The target was a bacterial DUF4288 domain-containing protein.

Target sequence: MTYSKNVAPYGWYVASYLLRFVELDQSGNDDPEKRFISWENTVLIKAQNLDEAYDKTVEIALAATEPYKGGEDGVNMQWVFEGLTDILPIYEELGDGAEIMWAEYGPRKLRNIRKRIREKSEMYQ

Starting nanobody (VHH) sequence: QLQLVESGGGLVQAGGSLRLSCTASGSANSMGWFRQGPGKEREFVASITWIGGNTYYVDSVKGRFTISRDNAKNTLYLQMNSLKSEDTAVYYCAAFVQPGLAPDAHWGKGTRVTVSS

Structure prediction before any mutation:
């Protein structure tokens, strides 16, 4: 047995969290039917266990949520923390080629699998 | 400082077309269009994701508006066809840039579109 479930043998976790963009002076900012821009960040976390990794991820996310004035008109804005979307232990030692995340997809037509593929030139900003 | 400059607004008769442009002074990751009609709050119109070029539209413009971007020119477009009086609004370009822990959200000054009957 080379690993335990939910335990990172080398102390690293990968975690993802969602931020929601809010114009603070608008109505309906708590309306679940209203559309909001959202952003998902993924971070590496060093921790002794999953509970610590979770708490550290929350601290990181909250550091991004200070209200500010943005745009030409100085609109009151905030990225609001919504929560974690995932947290996984990394079972391999970090290094070139280490697997840190995976995802399984249900069966799909080959053409739809291929729609996700991007050329090297498309990876640049 | 990222700056966004919208252009292409104007007066157009119902049923007509306009093409809006938004040029960013630097690289932007995700971009979209919002609009604010008279006496209304700013609403989402369309967006295009950085990865995959996926497009999203508010229901009232589907089939009439087309969003696109030219990454080499840092330019976002909105082709607006079959315009209706309810499309009258100031149209704002929005961009998101990854500056660290939080994405930085930017808005342009807007370009006015007036649709007359």

The structures and effects on binding described here are a prediction model's presumably reasonable guesses, and none was measured.

Round 1 made four mutations in the binder: I51L, F96T, L101M and D104E. I51 had rested against target R118, and F96 against the target's hydrophobic F21, I37, W39 and W79. L101 had touched target I60 and hydrogen-bonded through its backbone to N41, while D104 had no steady partner. The variant ranked lower than the starting design, which remained the incumbent. It could not be placed confidently on the target, perhaps because threonine covers much less hydrophobic surface than phenylalanine.

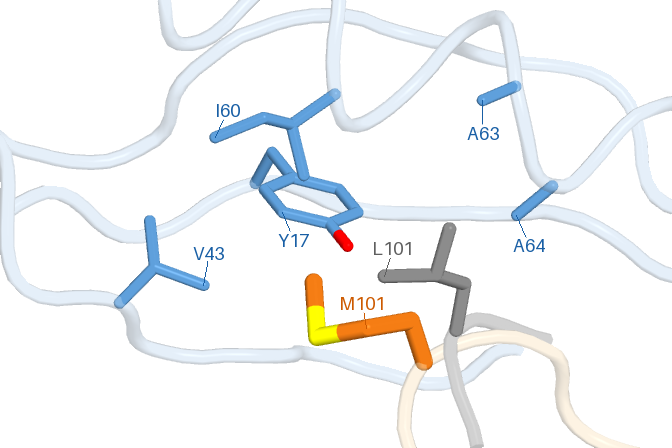
Binder L101M beside target I60, A63 and A64, with the old side chain in gray, the new one in orange and target residues in blue. Dashes in these pictures mark polar contacts in a single prediction; some don't hold up in repeat predictions, and the text doesn't count them.

Round 2 paired N29Y, at a residue that only grazed target W39 and Q125, with F96S at the hydrophobic patch. This ranked worse, and no reliable pose emerged. A small, polar serine would probably leave that patch on the target's strands poorly covered.

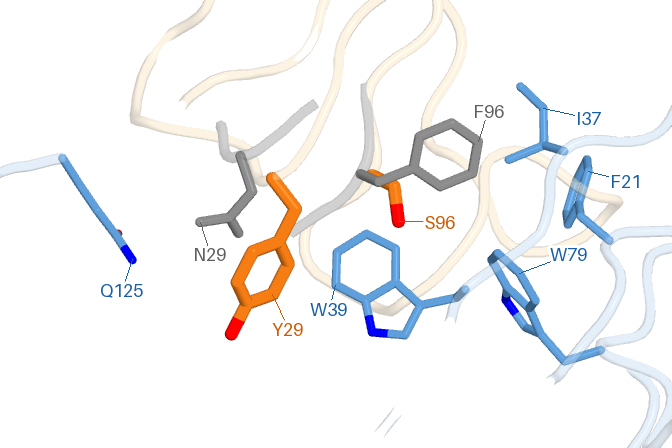
Binder F96S and N29Y, laid onto the earlier design's pose, with target F21, I37, W39, W79 and Q125.

In round 3, F96H and A105R changed two binder residues that both leaned on target F21. The pair was predicted to destabilize the complex, and its binding geometry was uncertain. Histidine keeps a ring but is more polar, and arginine brings a long, charged side chain, so either could have suited this surface poorly.

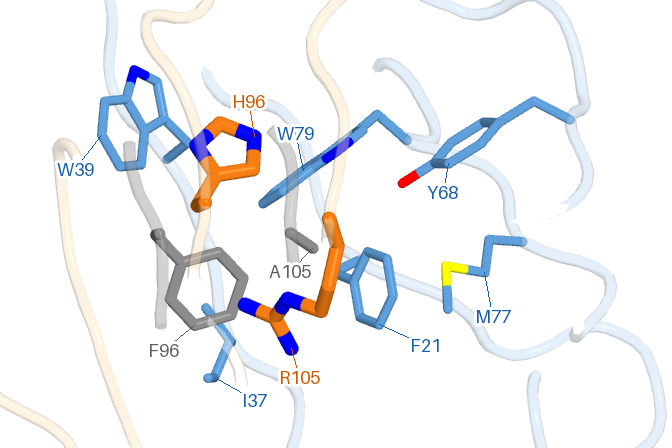
Binder F96H and A105R near target F21, W39, M77 and W79.

Round 4 combined I51Y beside target R118, F96L on the hydrophobic patch, and A102H where alanine had met A64 of a target helix. The design ranked below the incumbent and had no dependable pose. Leucine is hydrophobic but lacks a flat aromatic face, which may have mattered, although the two bulkier replacements could also have been responsible.

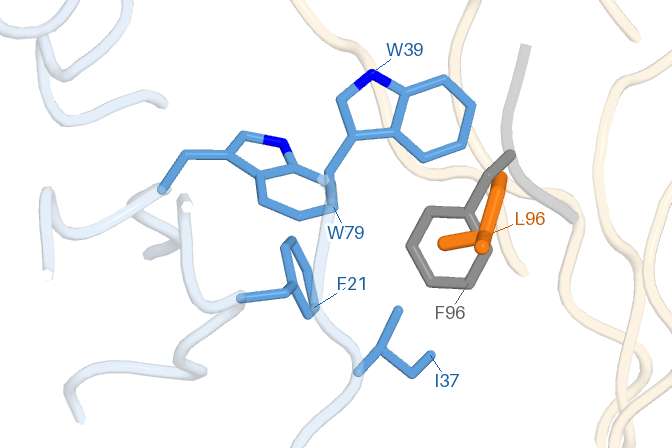
Binder F96L among target F21, I37, W39 and W79.

Round 5 tried N29H, G52Y, F96S and A102R. Binder N29 had brushed target W39 and Q125, and G52 had brushed R118, while F96 and A102 sat against the target's hydrophobic patch and A64, respectively. The result was a worse ranking, with no trustworthy placement. Loss of the phenyl ring was a plausible cause, shared with round 2.

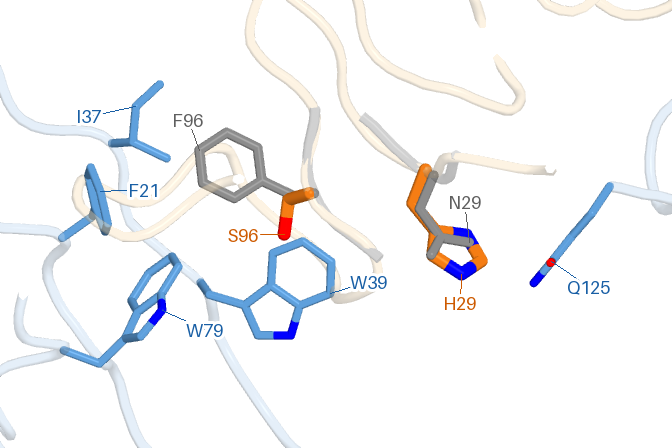
Binder N29H and F96S, laid onto the earlier design's pose, near target F21, W39, W79 and Q125.

Round 6 introduced N54T, P99G, A102P and D104E. Of the original residues, only A102 had a steady contact, with target A64. The variant ranked about level with the incumbent and was not kept. P102 touched both A64 and W79 of the target, and the other three positions stayed unengaged, but binder L101 lost its backbone hydrogen bond to target N41. The gain and the loss may have cancelled.

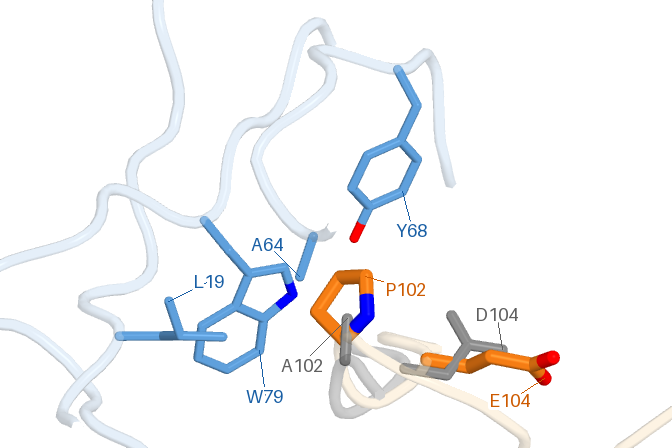
Binder A102P and D104E with target L19, A64, Y68 and W79.

In round 7, N29H and F96L, both by target W39, came with L101V and A102I, whose original side chains had met the target helix at I60 and A64. The combination ranked lower, and its position on the target was unresolved. Two adjacent β-branched residues might have strained the binder's loop, adding to any cost of replacing F96.

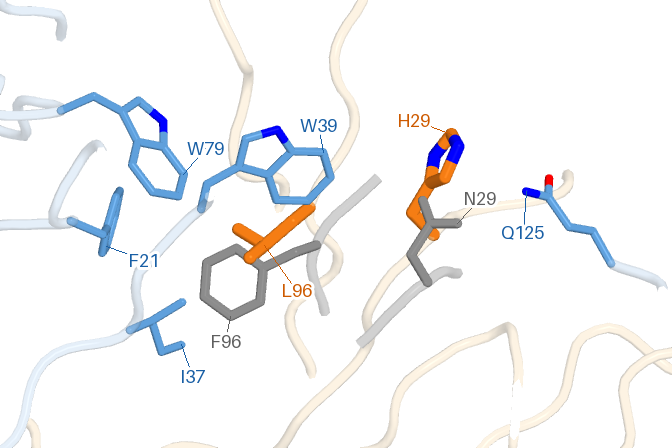
Binder F96L and N29H beside target F21, W39, W79 and Q125.

Round 8 brought I51T, F96Y, L101K and P103S. The first three sites had contacted target R118, the hydrophobic patch, and I60 and N41, respectively. P103 had lain against target W39 and W79, with a backbone hydrogen bond to the latter. These mutations were predicted to destabilize the complex, leaving no credible pose. All four added polarity where nonpolar side chains had made contact, so the blame could not be assigned to one.

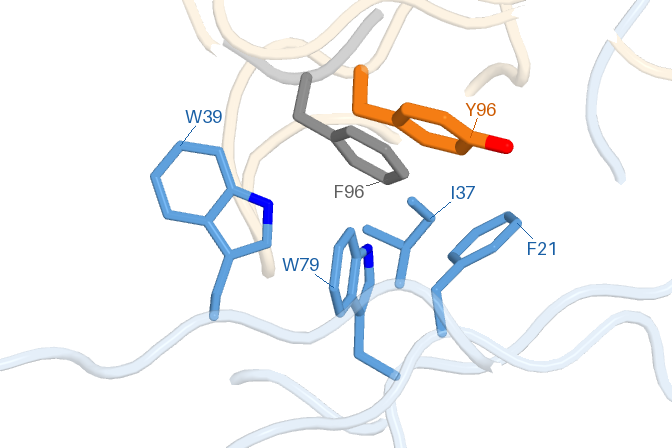
Binder F96Y with target F21, I37, W39 and W79.

Round 9 put N29F at the light contact with target W39 and Q125, and F96D at the hydrophobic patch. It ranked worse and could not be positioned with confidence. Burying a carboxylate among aromatic rings is usually costly, and a phenylalanine at 29 apparently did not make up for the one removed.

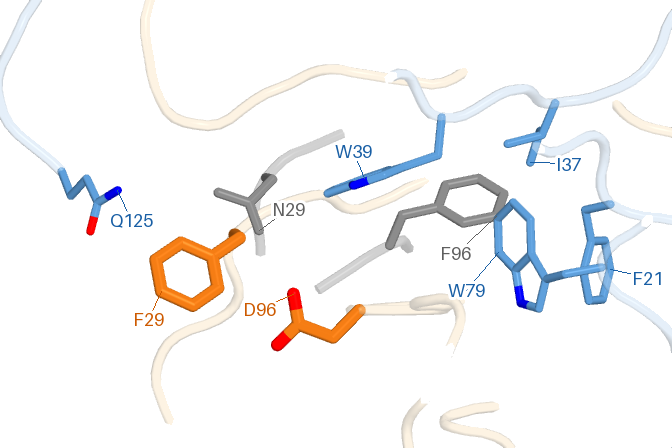
Binder F96D and N29F near target F21, W39, W79 and Q125.

Round 10 tested S30L and I51T, where the serine had barely reached target W39 and the isoleucine had rested on target R118. This design ranked higher and became the incumbent. L30 now packed against target I37, while T51 kept the contact with R118. Leucine probably extended the hydrophobic interface, and threonine may have been a more comfortable neighbour for a charged residue, but the two effects were not separated.

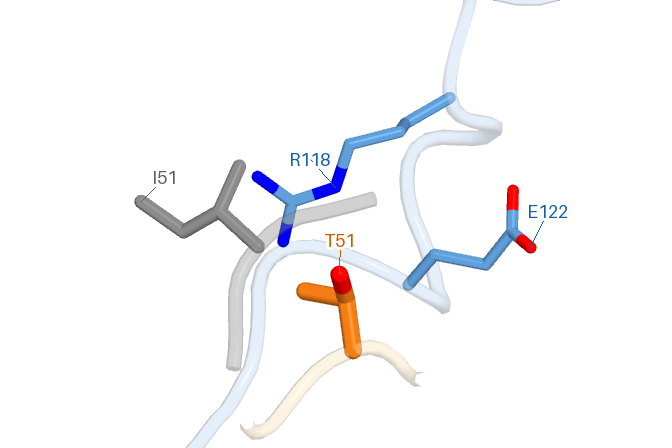
Binder I51T near target R118 and E122, with the old binder laid onto the new pose.

Round 11 added T51S, G52D, P99T and A105V to that design. T51 had touched target R118 and A105 only target F21, while G52 and P99 had no lasting contacts. The variant ranked far higher, and all four mutations were carried forward. V105 reached target F21, M77 and W79, and S51 made a backbone hydrogen bond to R118, whereas D52 and T99 stayed unengaged. Elsewhere, binder L101 gained a backbone hydrogen bond to target Y17 and binder W107 met target E23 and G71, although L30 left target I37. Better filling of the hydrophobic surface by valine is an attractive explanation, though the new hydrogen bonds could also have contributed.

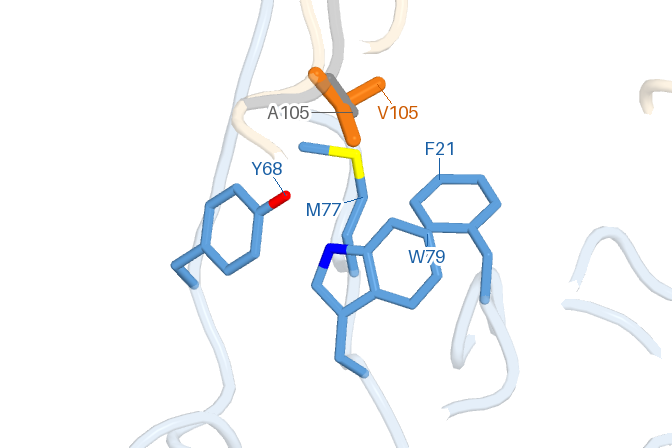
Binder A105V among target F21, Y68, M77 and W79.

Round 12 comprised A28V, N29E, L30I and L101F. A28 had no steady partner, and N29 and L30 both lay against target W39. L101 had touched target I60 and A64, with backbone hydrogen bonds to Y17 and N41. The ranking was essentially unchanged, so the incumbent stayed. E29 and I30 still met target W39, V28 remained free, and F101 kept only I60 and N41. Binder F34 and R42 gained packing against target E23, but W50, S51 and Q98 lost contacts with target Q125, R118 and N41, respectively. The interface seems to have traded contacts without net benefit.

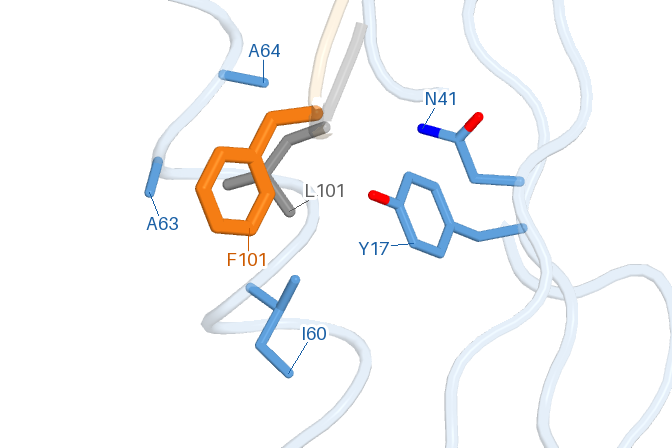
Binder L101F beside target Y17, N41, I60 and A64.

In round 13, L101I altered the same leucine by the target helix, and V105G removed the side chain lying on target F21, M77 and W79. The modelled complex was destabilized. G105 made no steady contact, and I101 retained only target N41 and A64. Binder Q98 and W107 lost their contacts with target N41 and E23, while L30 and F44 picked up target I37 and R35. Losing the valine's packing was the likeliest cause, consistent with round 11, though isoleucine may have shared the responsibility.

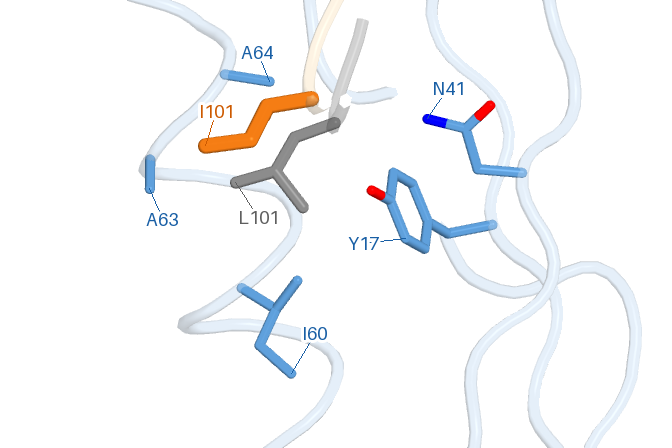
Binder L101I beside target Y17, N41, I60 and A64.

Round 14 made N29D, S51R and T55A. N29 had lain against target W39, S51 had a backbone hydrogen bond to target R118, and T55 had no regular contact. The design ranked better and took over as incumbent. D29 kept W39 and added a hydrogen bond to target Q125, a possible source of the gain. However, R51 put a positive charge near target R118, A55 stayed unengaged, and binder W107 and K109 lost target G71 and E72. The contacts therefore explain this result only partly.

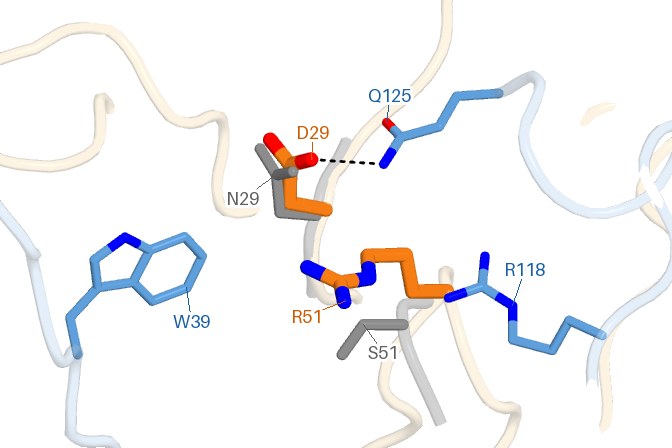
Binder N29D and S51R with target W39, R118 and Q125.

Round 15 combined R51I, replacing the arginine near target R118, with Q98R. The glutamine had packed against target W39 and hydrogen-bonded to both W39 and N41. This variant ranked far lower. I51 hardly reached R118, R98 only skimmed target W39 and Q125, and binder F96 lost its contact with W39. Since the starting design had accommodated isoleucine at 51, Q98R was the stronger suspect: arginine probably could not reproduce the fit and hydrogen bonding of the shorter, neutral amide.

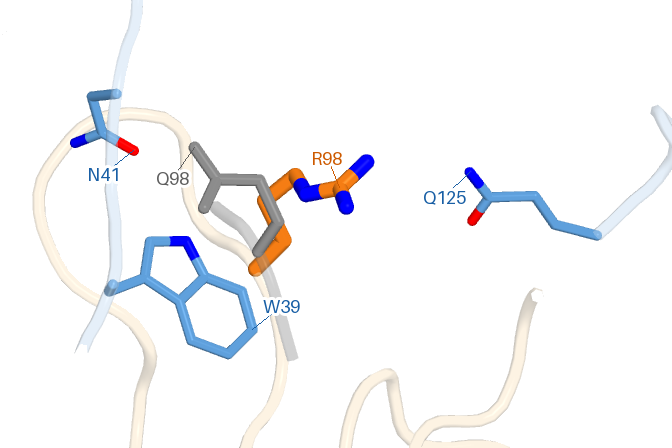
Binder Q98R near target W39, N41 and Q125.

Round 16 tried R51S beside target R118, F96Y on the hydrophobic patch, and A102F where alanine now touched target W79. It ranked far worse than the incumbent, with no convincing pose. Serine had been tolerated at 51 before, which pointed to the added hydroxyl at 96, the much larger side chain at 102, or both.

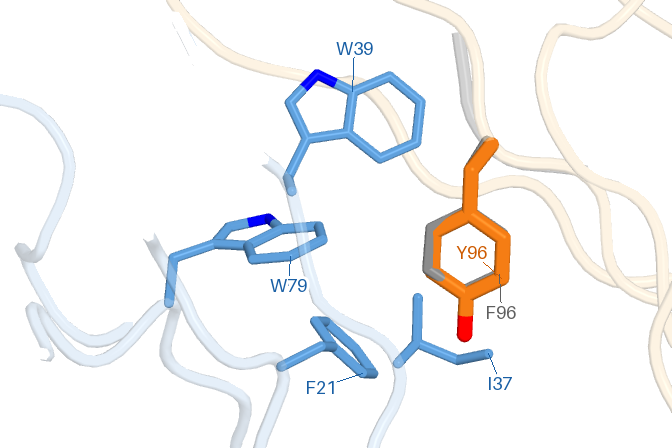
Binder F96Y against target F21, I37, W39 and W79.

The best design overall was the one from round 14, carrying N29D, S30L, I51R, G52D, T55A, P99T and A105V. It ranked far higher than the start, and its interface was predicted with confidence.

Final sequence: QLQLVESGGGLVQAGGSLRLSCTASGSADLMGWFRQGPGKEREFVASITWRDGNAYYVDSVKGRFTISRDNAKNTLYLQMNSLKSEDTAVYYCAAFVQTGLAPDVHWGKGTRVTVSS

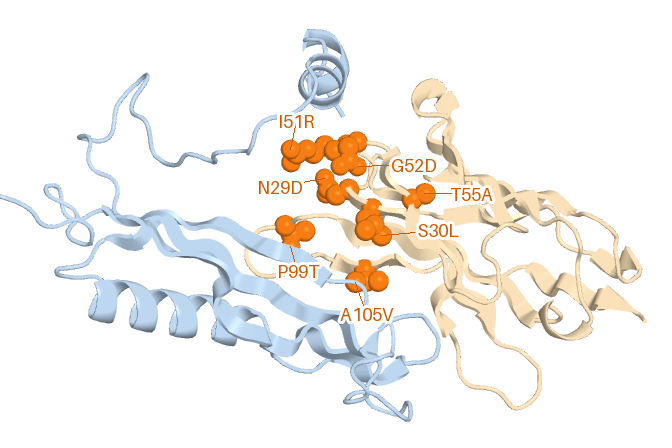
The whole final complex, with the target in pale blue, the binder in pale orange and side chains that differ from the start as orange spheres.

The predictions favored a binder that covered target F21, I37, M77, W39 and W79 with closely fitting nonpolar side chains: phenylalanine at 96, proline at 103, valine at 105 and tryptophan at 107, supported by L30 and F34. Around that core, they favored a glutamine at 98 hydrogen-bonding to target W39 and N41, a hydrophobic residue at 101 against the target helix, and a compact alanine or proline at 102. Polar contacts completed the rim, with binder D29 and E41 hydrogen-bonding to target Q125 and S27, and binder R42 and D59 forming salt bridges with target E23 and R35, although of these only position 29 was varied. Binder position 51 accepted quite different side chains.

The main thing to avoid appears to be replacing binder F96. Every variant that did so ranked lower and lacked a reliable pose, even with leucine or tyrosine, though none changed it alone. With the same caution about accompanying mutations, the predictions also argued against arginine at 98, bulky residues at 102, and glycine or arginine at 105.